# Reading an antibody interface with a DUF6894 protein

The target is a DUF6894 domain-containing protein from Mesorhizobium.

Target sequence: MPVFFFDIQDGKTRSPDTEGTEYLGIAEAQADAIRMLVAIAQDEWHDGVKSALAVQVYDDKHRPVVAAKIDCAVTVYDGPLRAN

Starting antibody Fv, with heavy (HC) and light (LC) chains each numbered sequentially: VH: QVQLVESGGGVVRPGRSLRLSCAASGFTISNYDMNWVRQAPGKGLEWVAYISGTFGWIYYRDSVKGRFTISRDDSKNTLYLQMNSLRTEDTAVYYCAREPLLRPGIRVDEDDGEVWGLGTTVTVSS VL: DIVMTQSPLSLSVTPGEPASISCRSSQSLEEKYDFIYLDWYLQKPGHSPQLLIYLVSNRASGVPDRFSGSGSGTEYTLKISRVEAEDVGVYYCMQASPNTSTFGQGTKLEIK

Modelled complex:
Amino acid sequence: MPVFFFDIQDGKTRSPDTEGTEYLGIAEAQADAIRMLVAIAQDEWHDGVKSALAVQVYDDKHRPVVAAKIDCAVTVYDGPLRAN
Amino acid sequence: QVQLVESGGGVVRPGRSLRLSCAASGFTISNYDMNWVRQAPGKGLEWVAYISGTFGWIYYRDSVKGRFTISRDDSKNTLYLQMNSLRTEDTAVYYCAREPLLRPGIRVDEDDGEVWGLGTTVTVSS
Amino acid sequence: DIVMTQSPLSLSVTPGEPASISCRSSQSLEEKYDFIYLDWYLQKPGHSPQLLIYLVSNRASGVPDRFSGSGSGTEYTLKISRVEAEDVGVYYCMQASPNTSTFGQGTKLEIK
Repeated sequence: MPVFFFDIQDGKTRSPDTEGTEYLGIAEAQADAIRMLVAIAQDEWHDGVKSALAVQVYDDKHRPVVAAKIDCAVTVYDGPLRAN
Repeated sequence: QVQLVESGGGVVRPGRSLRLSCAASGFTISNYDMNWVRQAPGKGLEWVAYISGTFGWIYYRDSVKGRFTISRDDSKNTLYLQMNSLRTEDTAVYYCAREPLLRPGIRVDEDDGEVWGLGTTVTVSS
Repeated sequence: DIVMTQSPLSLSVTPGEPASISCRSSQSLEEKYDFIYLDWYLQKPGHSPQLLIYLVSNRASGVPDRFSGSGSGTEYTLKISRVEAEDVGVYYCMQASPNTSTFGQGTKLEIK
């Protein structure tokens, strides 16, 4: 089964994967990359959006094959009181 | 071979603007994370701004937010720093720097190593 | 912001003797990452900075093995096992966080 490598980016910091993981194919690696992003965001963004998260997936020839990101934005509305 | 060349520094009054350029040669600038780092005369290094390769994410030190804008033009392979509302405390040599890239699962290649320019001088004085 | 405090700020060393430079962070650099984003740079007189050590203990390409880095938590150390004349300059630690990066004040190394 082909091996894929993940490089997790949290804002300016990167966590390159040195071991790799076997998958049936690129679609399965991509699905797992998305699950990783959602899980990291759930754990780190409990108080709102802190930073952007991304993953870059590399194949066994170390070529980038998937890039994915997750963004969240919050708008807090504070409307004026109605005039008389 | 692999090289960064800064330009656009000069002497300006407070409140004015300058645009710094950093021309890259020997590599594709959008494949790497890039920084501006400055050094005031006789002082230490100070990180200014960052732009990421793939998604172009941008971060600034707090003291320059809203005044400085980092950008890049991929067709010219050039990084920029637009500096508006300049203050005397912005006086420094400004360096353009490429972060090293460690590709997962491979040996560190010298071609992916860290690169600095020689710097361009910005003087903000009355 | 994380403040990086270096000590000593100046160091005179006899050639061939060891040197040690400390860097302390205002908070732990270990909290939510497998990697500690702590780098060391050397700026030789009249030159641009150059990377020596990345991720606490990894030597950059072309850096002699007399340079080593270590540390954890809030305390990090750069060691030079035998100082040579070409090692003269200012040494900086730097941390990277998701939103900011911070240099220490620098440590000037001179030869006695």

Every structure and change in binding described here is a computed prediction, not a measurement.

## The heavy-chain loops

With tyrosine in place of HC Phe55, the predicted affinity is essentially unaltered. In the starting design, which is the first parent, this CDR-H2 phenylalanine lies against the target's strand residues Ala54, Ala67, Ala68 and Lys69. Tyrosine keeps Ala54 and Lys69, which appears to be enough, but its hydroxyl finds no partner. The parent keeps phenylalanine.

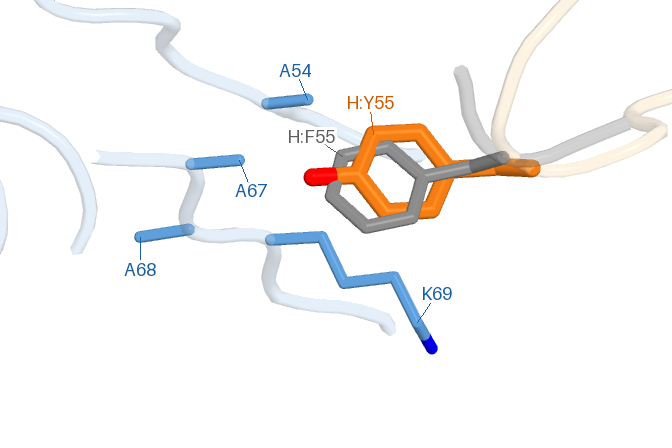
Tyrosine (orange) in place of HC Phe55 (gray), with target Ala54, Ala67, Ala68 and Lys69 in blue. Here and below, any dashes link polar atoms that lie close in one sampled model; the discussion ignores those that don't recur across predictions.

Once arginine stands in place of HC Asp33 and methionine in place of HC Ile106, the binder is expected to hold the target far more loosely. In the parent, the CDR-H1 aspartate forms a salt bridge with target Arg14, and the CDR-H3 isoleucine rests on target His62. The variant cannot be placed reliably on the target and is dropped. Repulsion between the arginines is a plausible cause, though the methionine may share the blame.

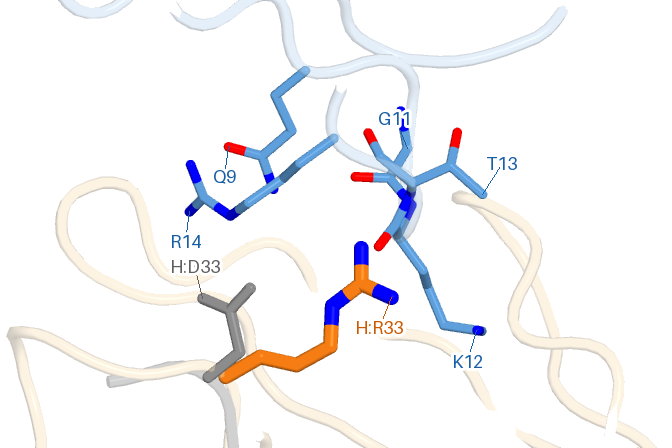
Arginine in place of HC Asp33, overlaid on the parent's pose near target Gln9, Lys12 and Arg14.

## Around the target's Lys12 loop

Applied to this binder, threonine in place of LC Pro98 is predicted to be neutral for binding. The CDR-L3 proline sits against target Asp10 and shares a backbone hydrogen bond with target Lys12, whereas threonine only grazes Lys12 and Thr13. HC Trp47 and LC Ser97 also lose their hold on Lys12, but LC Asn99 gains a hydrogen bond to its backbone, which may compensate. Proline stays.

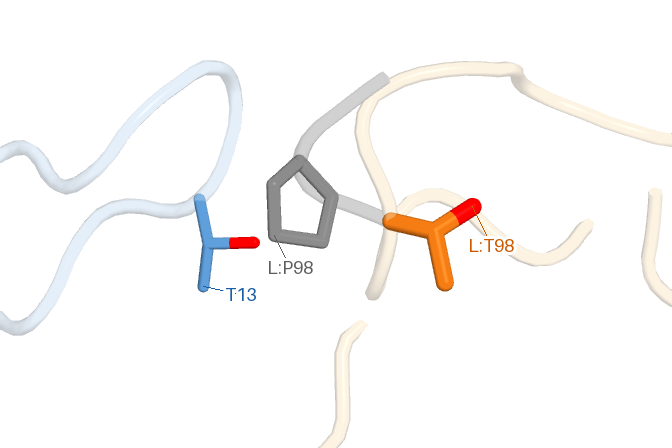
Threonine in place of LC Pro98 beside target Thr13, with the parent overlaid on the variant's pose.

The binder with serine in place of LC Ala96 should bind more avidly than the parent. Both residues only brush target Lys12 and Thr13 from CDR-L3, so the local contacts do not explain the gain. Elsewhere, HC Arg103 settles against target His62. This variant becomes the parent.

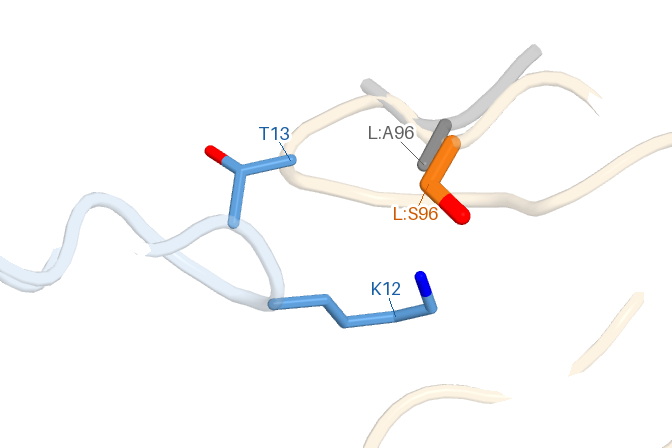
Serine in place of LC Ala96, with target Lys12 and Thr13.

Swapped into the parent, phenylalanine in place of HC Tyr50 leaves predicted binding about the same. The CDR-H2 tyrosine leans on target Lys12 and hydrogen-bonds to target Gln9. Phenylalanine preserves the packing but has no hydroxyl for the bond, suggesting that this bond contributes little. The parent retains tyrosine.

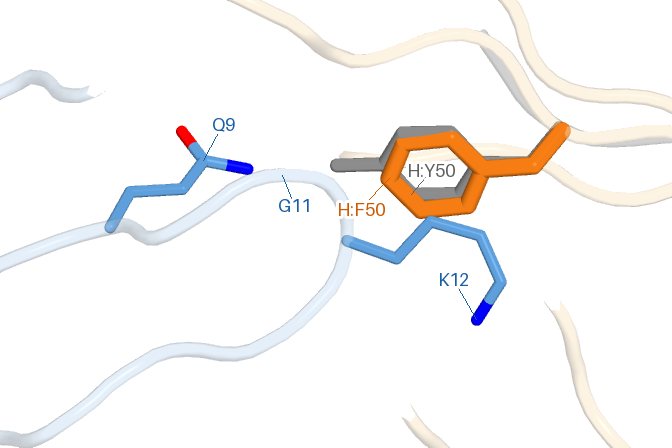
Phenylalanine in place of HC Tyr50, with target Gln9, Gly11 and Lys12.

For aspartate in place of LC Ser97, the predicted affinity is improved. In the current parent, this CDR-L3 serine makes only glancing contact with target Lys12 and Thr13, and aspartate does likewise. A negative charge near the lysine may be favorable, but that is an inference, since no salt bridge appears. The aspartate is carried forward.

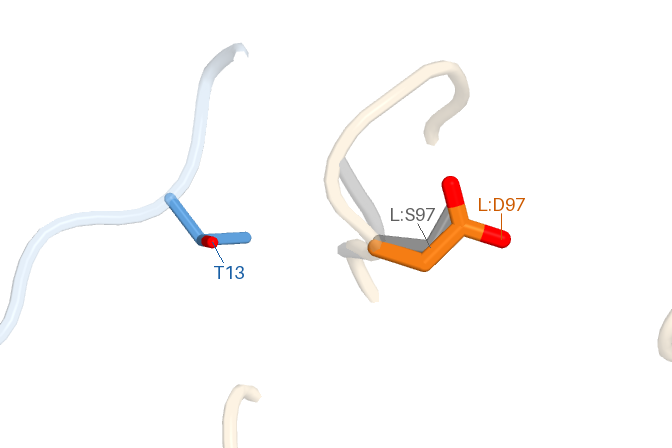
Aspartate in place of LC Ser97, with target Thr13.

## CDR-L1 and the Arg14 strand

Once asparagine stands in place of LC Tyr37, the binder is expected to bind much as before. The tyrosine covers target Thr13 and Arg14, hydrogen-bonding to the Arg14 backbone and to Ser15. The smaller amide keeps just the Thr13 contact and the backbone bond, which may be the essential part of the job.

The heavy chain adjusts too. HC Phe55 gains a backbone hydrogen bond to target Lys69 and HC Trp57 a hydrogen bond to target Asp71, while they stop packing against Ala68 and Lys69, respectively. HC Leu102 shifts from target Pro16 to Arg14. The parent is unchanged.

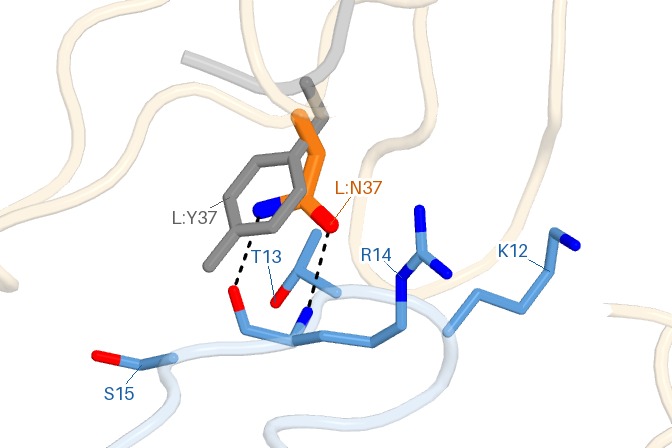
Asparagine in place of LC Tyr37, with target Lys12, Thr13, Arg14 and Ser15.

## CDR-H2 and the surface around target Gln9

Applied to the parent, arginine in place of HC Tyr50 is predicted to be highly detrimental to binding. Tyrosine engages target Gln9 and Lys12, but the arginine variant yields no trustworthy bound arrangement. Because phenylalanine is tolerated here, the missing hydroxyl is an unlikely cause. More probably, the site suffers from losing a ring and gaining a positive charge beside the lysine. The variant is set aside.

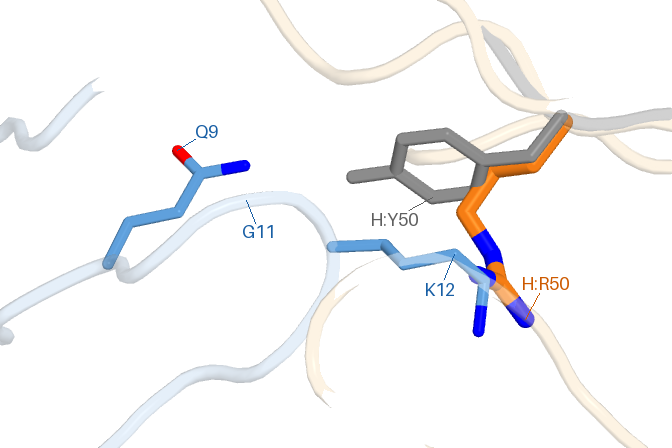
Arginine in place of HC Tyr50, overlaid on the parent's pose near target Gln9, Gly11 and Lys12.

The binder with phenylalanine in place of HC Trp57 should bind more tightly than the parent. Tryptophan spreads across target Gln9, Gly11, Ala52, Leu53, Ala54 and Lys69. Phenylalanine gives up Gly11 and Leu53 but keeps the rest, and nearby HC Tyr59 gains a hydrogen bond to the backbone of target Ala52. The smaller ring may let the loop sit more comfortably, even though it covers less surface. It joins the parent.

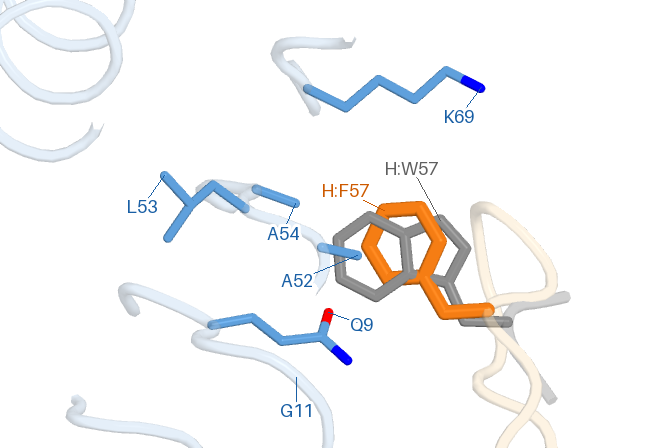
Phenylalanine in place of HC Trp57, with target Gln9, Gly11, Ala52, Leu53, Ala54 and Lys69.

Introduced into this parent, leucine in place of HC Ser52 sharply impairs predicted binding. Serine skims target Gln9, and leucine extends toward Gly11 and Lys12 without making firm contact. Its neighbors are disturbed: HC Tyr50 loses its hydrogen bond to target Gln9, and HC Phe57 lifts off Gln9 and Ala54. The added bulk probably crowds the aromatic packing, so serine remains.

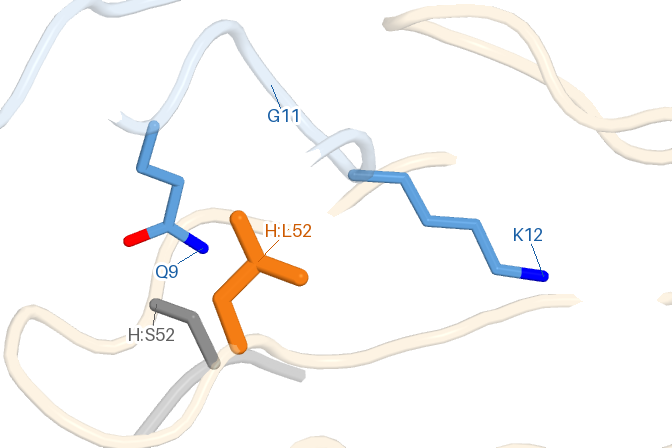
Leucine in place of HC Ser52, with target Gln9, Gly11 and Lys12.

## CDR-H2 and the CDR3 loops

With arginine in place of HC Ser52 and glycine in place of HC Pro104, the predicted affinity is severely compromised. Arginine lies against target Gln9 and Lys12 and hydrogen-bonds to the backbone of Gly11 and Lys12. However, it also brings its charge close to target Arg14, and HC Phe57 again loses Gln9.

In CDR-H3, the proline nestles against target Phe5, Asp7, Pro16 and Tyr58, while glycine only grazes Phe5, Asp17, Tyr58 and His62. Crowding, repulsion, lost packing and a floppier loop could all outweigh the new hydrogen bonds, and this variant cannot separate them. Neither replacement is kept.

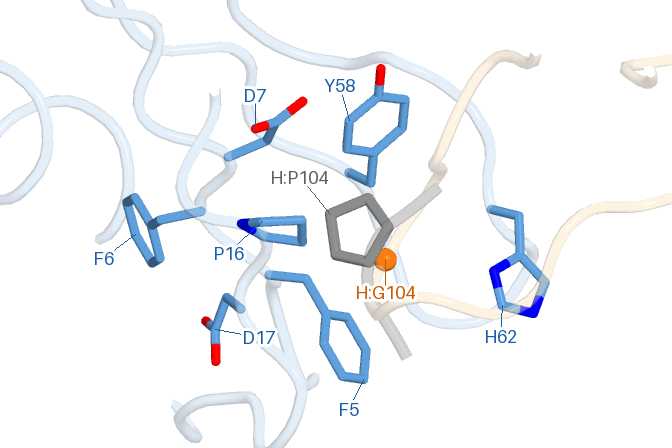
Glycine in place of HC Pro104, with target residues including Phe5, Asp7, Pro16 and Tyr58.

Once alanine stands in place of HC Phe55 and glutamine in place of LC Asn99, the binder is expected to bind much more weakly. The ring's packing on target Ala54, Ala67, Ala68 and Lys69 gives way to faint contact with Gln9, Ala54 and Lys69. In CDR-L3, either amide brushes target Lys12 and Ser51, with glutamine also approaching Lys50. Elsewhere, LC Tyr33 meets target Ile40, and HC Arg103 loses a hydrogen bond to the backbone of target His62. The missing ring is the likelier cause, though neither replacement is tested alone. Both are dropped.

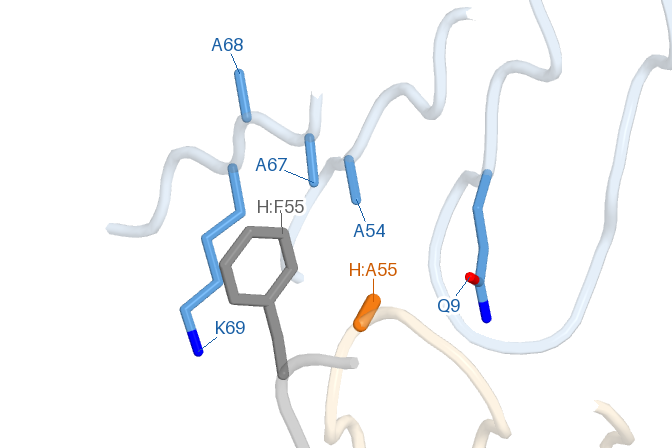
Alanine in place of HC Phe55, with target Gln9, Ala54, Ala67, Ala68 and Lys69.

Applied to the parent, serine in place of HC Arg103 is predicted to be neutral for binding. The CDR-H3 arginine rests on target Tyr58 and hydrogen-bonds to the His62 backbone, while serine makes no lasting contact. New packing of HC Pro104 on target His62 and LC Leu55 on target Pro16 may make up the difference. Arginine stays.

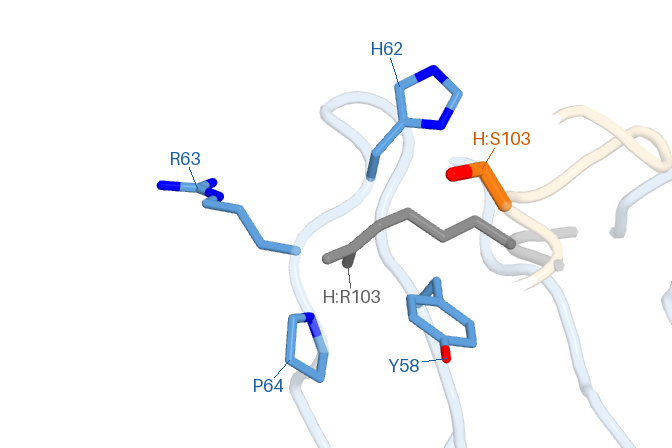
Serine in place of HC Arg103, with target Tyr58, His62, Arg63 and Pro64.

The binder with phenylalanine in place of LC Asp97 should bind far less avidly than the parent. The ring presses on target Thr13, where aspartate only skims Lys12 and Thr13. Meanwhile, HC Gly105 loses its backbone hydrogen bond with target Asp17, LC Lys32 its salt bridge with target Asp10, and LC Tyr33 its contact with target Ile8. Trading a small acidic group for a bulky hydrophobic one may shift how the whole Fv sits. Aspartate is retained.

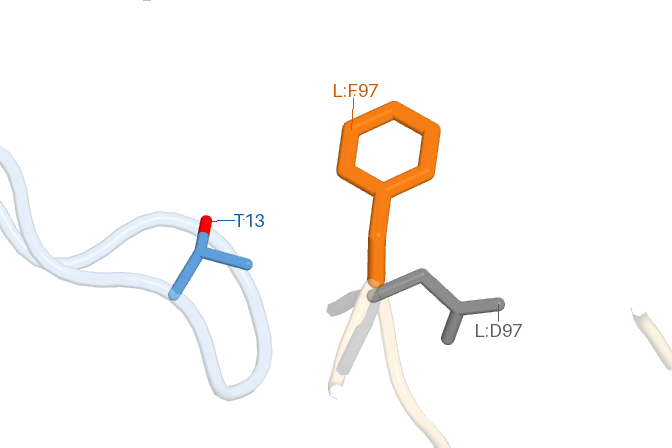
Phenylalanine in place of LC Asp97, with target Thr13.

Swapped into the parent, phenylalanine in place of HC Tyr59 does not appreciably alter predicted binding. Either CDR-H2 ring lies against target Gly11 and Lys12, but phenylalanine cannot hydrogen-bond to the Ala52 backbone. HC Thr54 gains contact with target Gln56, and HC Arg103 loses its bond to target His62. The Ala52 bond thus looks dispensable, and is unlikely by itself to explain the earlier gain from HC Phe57. The parent keeps tyrosine.

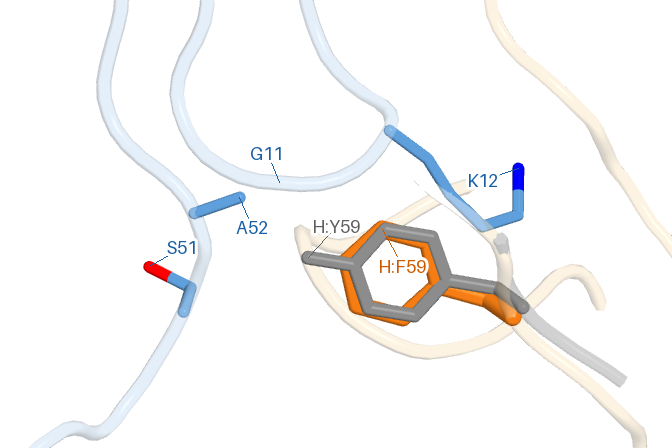
Phenylalanine in place of HC Tyr59, with target Gly11, Lys12, Ser51 and Ala52.

## Along the target from Thr13 to Pro16

For asparagine in place of LC Phe35, the predicted affinity is about the same. The CDR-L1 ring covers target Ser15 and Pro16, whereas asparagine hardly reaches Arg14 and Ser15. LC Lys32 again loses its salt bridge with target Asp10, and LC Tyr33 its contact with target Ile8. Since those losses are tolerated here, they probably do not by themselves explain the setback with LC Phe97. The replacement is not carried forward.

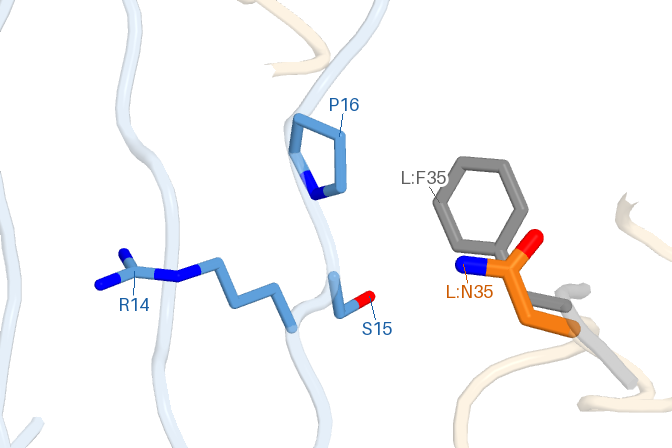
Asparagine in place of LC Phe35, with target Arg14, Ser15 and Pro16.

Once isoleucine stands in place of HC Leu102 and glutamine in place of LC Tyr37, the binder is expected to hold the target more tightly. Isoleucine rests on target Pro16, as leucine does. Glutamine, like asparagine earlier, keeps the contact with target Thr13 and the hydrogen bond to the Arg14 backbone, giving up tyrosine's Arg14 packing and Ser15 bond. In CDR-H3, HC Pro104 and HC Arg107 now close on target His62, the arginine adding a hydrogen bond. That may underlie the gain, but neither replacement can be credited alone. Both are kept.

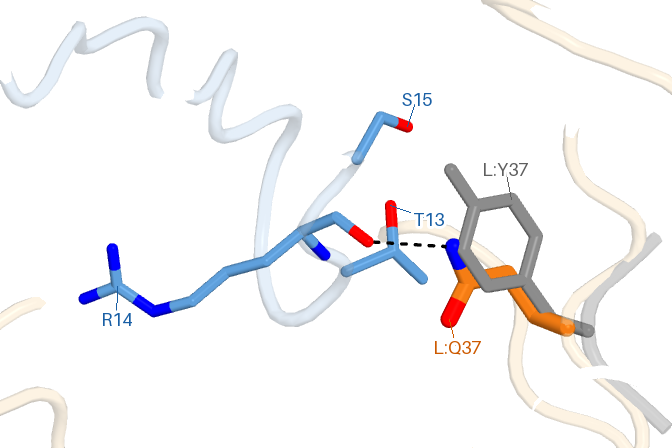
Glutamine in place of LC Tyr37, with target Thr13, Arg14 and Ser15.

## The whole interface

That last variant is the best of the series, and is predicted to bind far better than the starting design. It carries phenylalanine in place of HC Trp57, isoleucine in place of HC Leu102, glutamine in place of LC Tyr37, serine in place of LC Ala96 and aspartate in place of LC Ser97.

Final sequence: VH: QVQLVESGGGVVRPGRSLRLSCAASGFTISNYDMNWVRQAPGKGLEWVAYISGTFGFIYYRDSVKGRFTISRDDSKNTLYLQMNSLRTEDTAVYYCAREPLIRPGIRVDEDDGEVWGLGTTVTVSS VL: DIVMTQSPLSLSVTPGEPASISCRSSQSLEEKYDFIQLDWYLQKPGHSPQLLIYLVSNRASGVPDRFSGSGSGTEYTLKISRVEAEDVGVYYCMQSDPNTSTFGQGTKLEIK

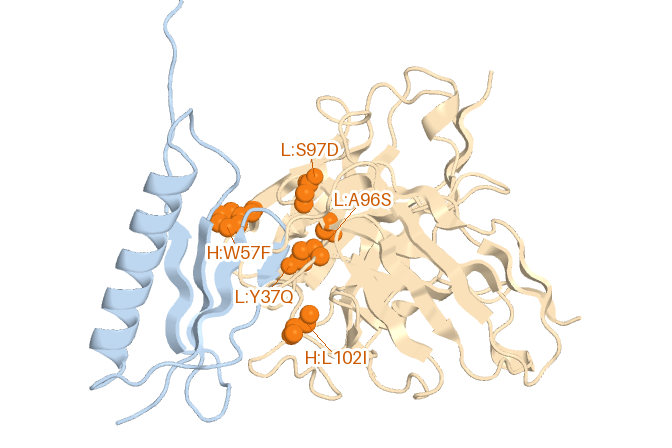
The final complex, with the target in pale blue, the binder in pale orange and side chains that differ from the start as orange spheres.

On the heavy chain, the predictions favor an aromatic CDR-H2 face. Rings at HC 55 and HC 57 cover the target strands around Ala54 and Lys69, with phenylalanine preferred to tryptophan at HC 57. Rings at HC 50 and HC 59 meet target Lys12, and either can spare its hydroxyl. Among them, HC 52 does best as a small serine. Paired replacements suggest, less firmly, keeping HC Asp33 opposite target Arg14 and HC Pro104 against target Phe5 and Tyr58.

On the light chain, the predictions favor small polar residues near target Lys12 and Thr13, namely serine at LC 96 and aspartate at LC 97. Every residue tried at LC 37 hydrogen-bonds to the backbone of target Arg14, and glutamine paired with HC Ile102 fares best. LC 35, LC 98 and HC 103 appear more forgiving than their contacts would suggest.

The changes to avoid, by these predictions, are positive charge facing target Lys12 or Arg14, bulk at HC 52 or LC 97, and the removal of CDR-H2 rings.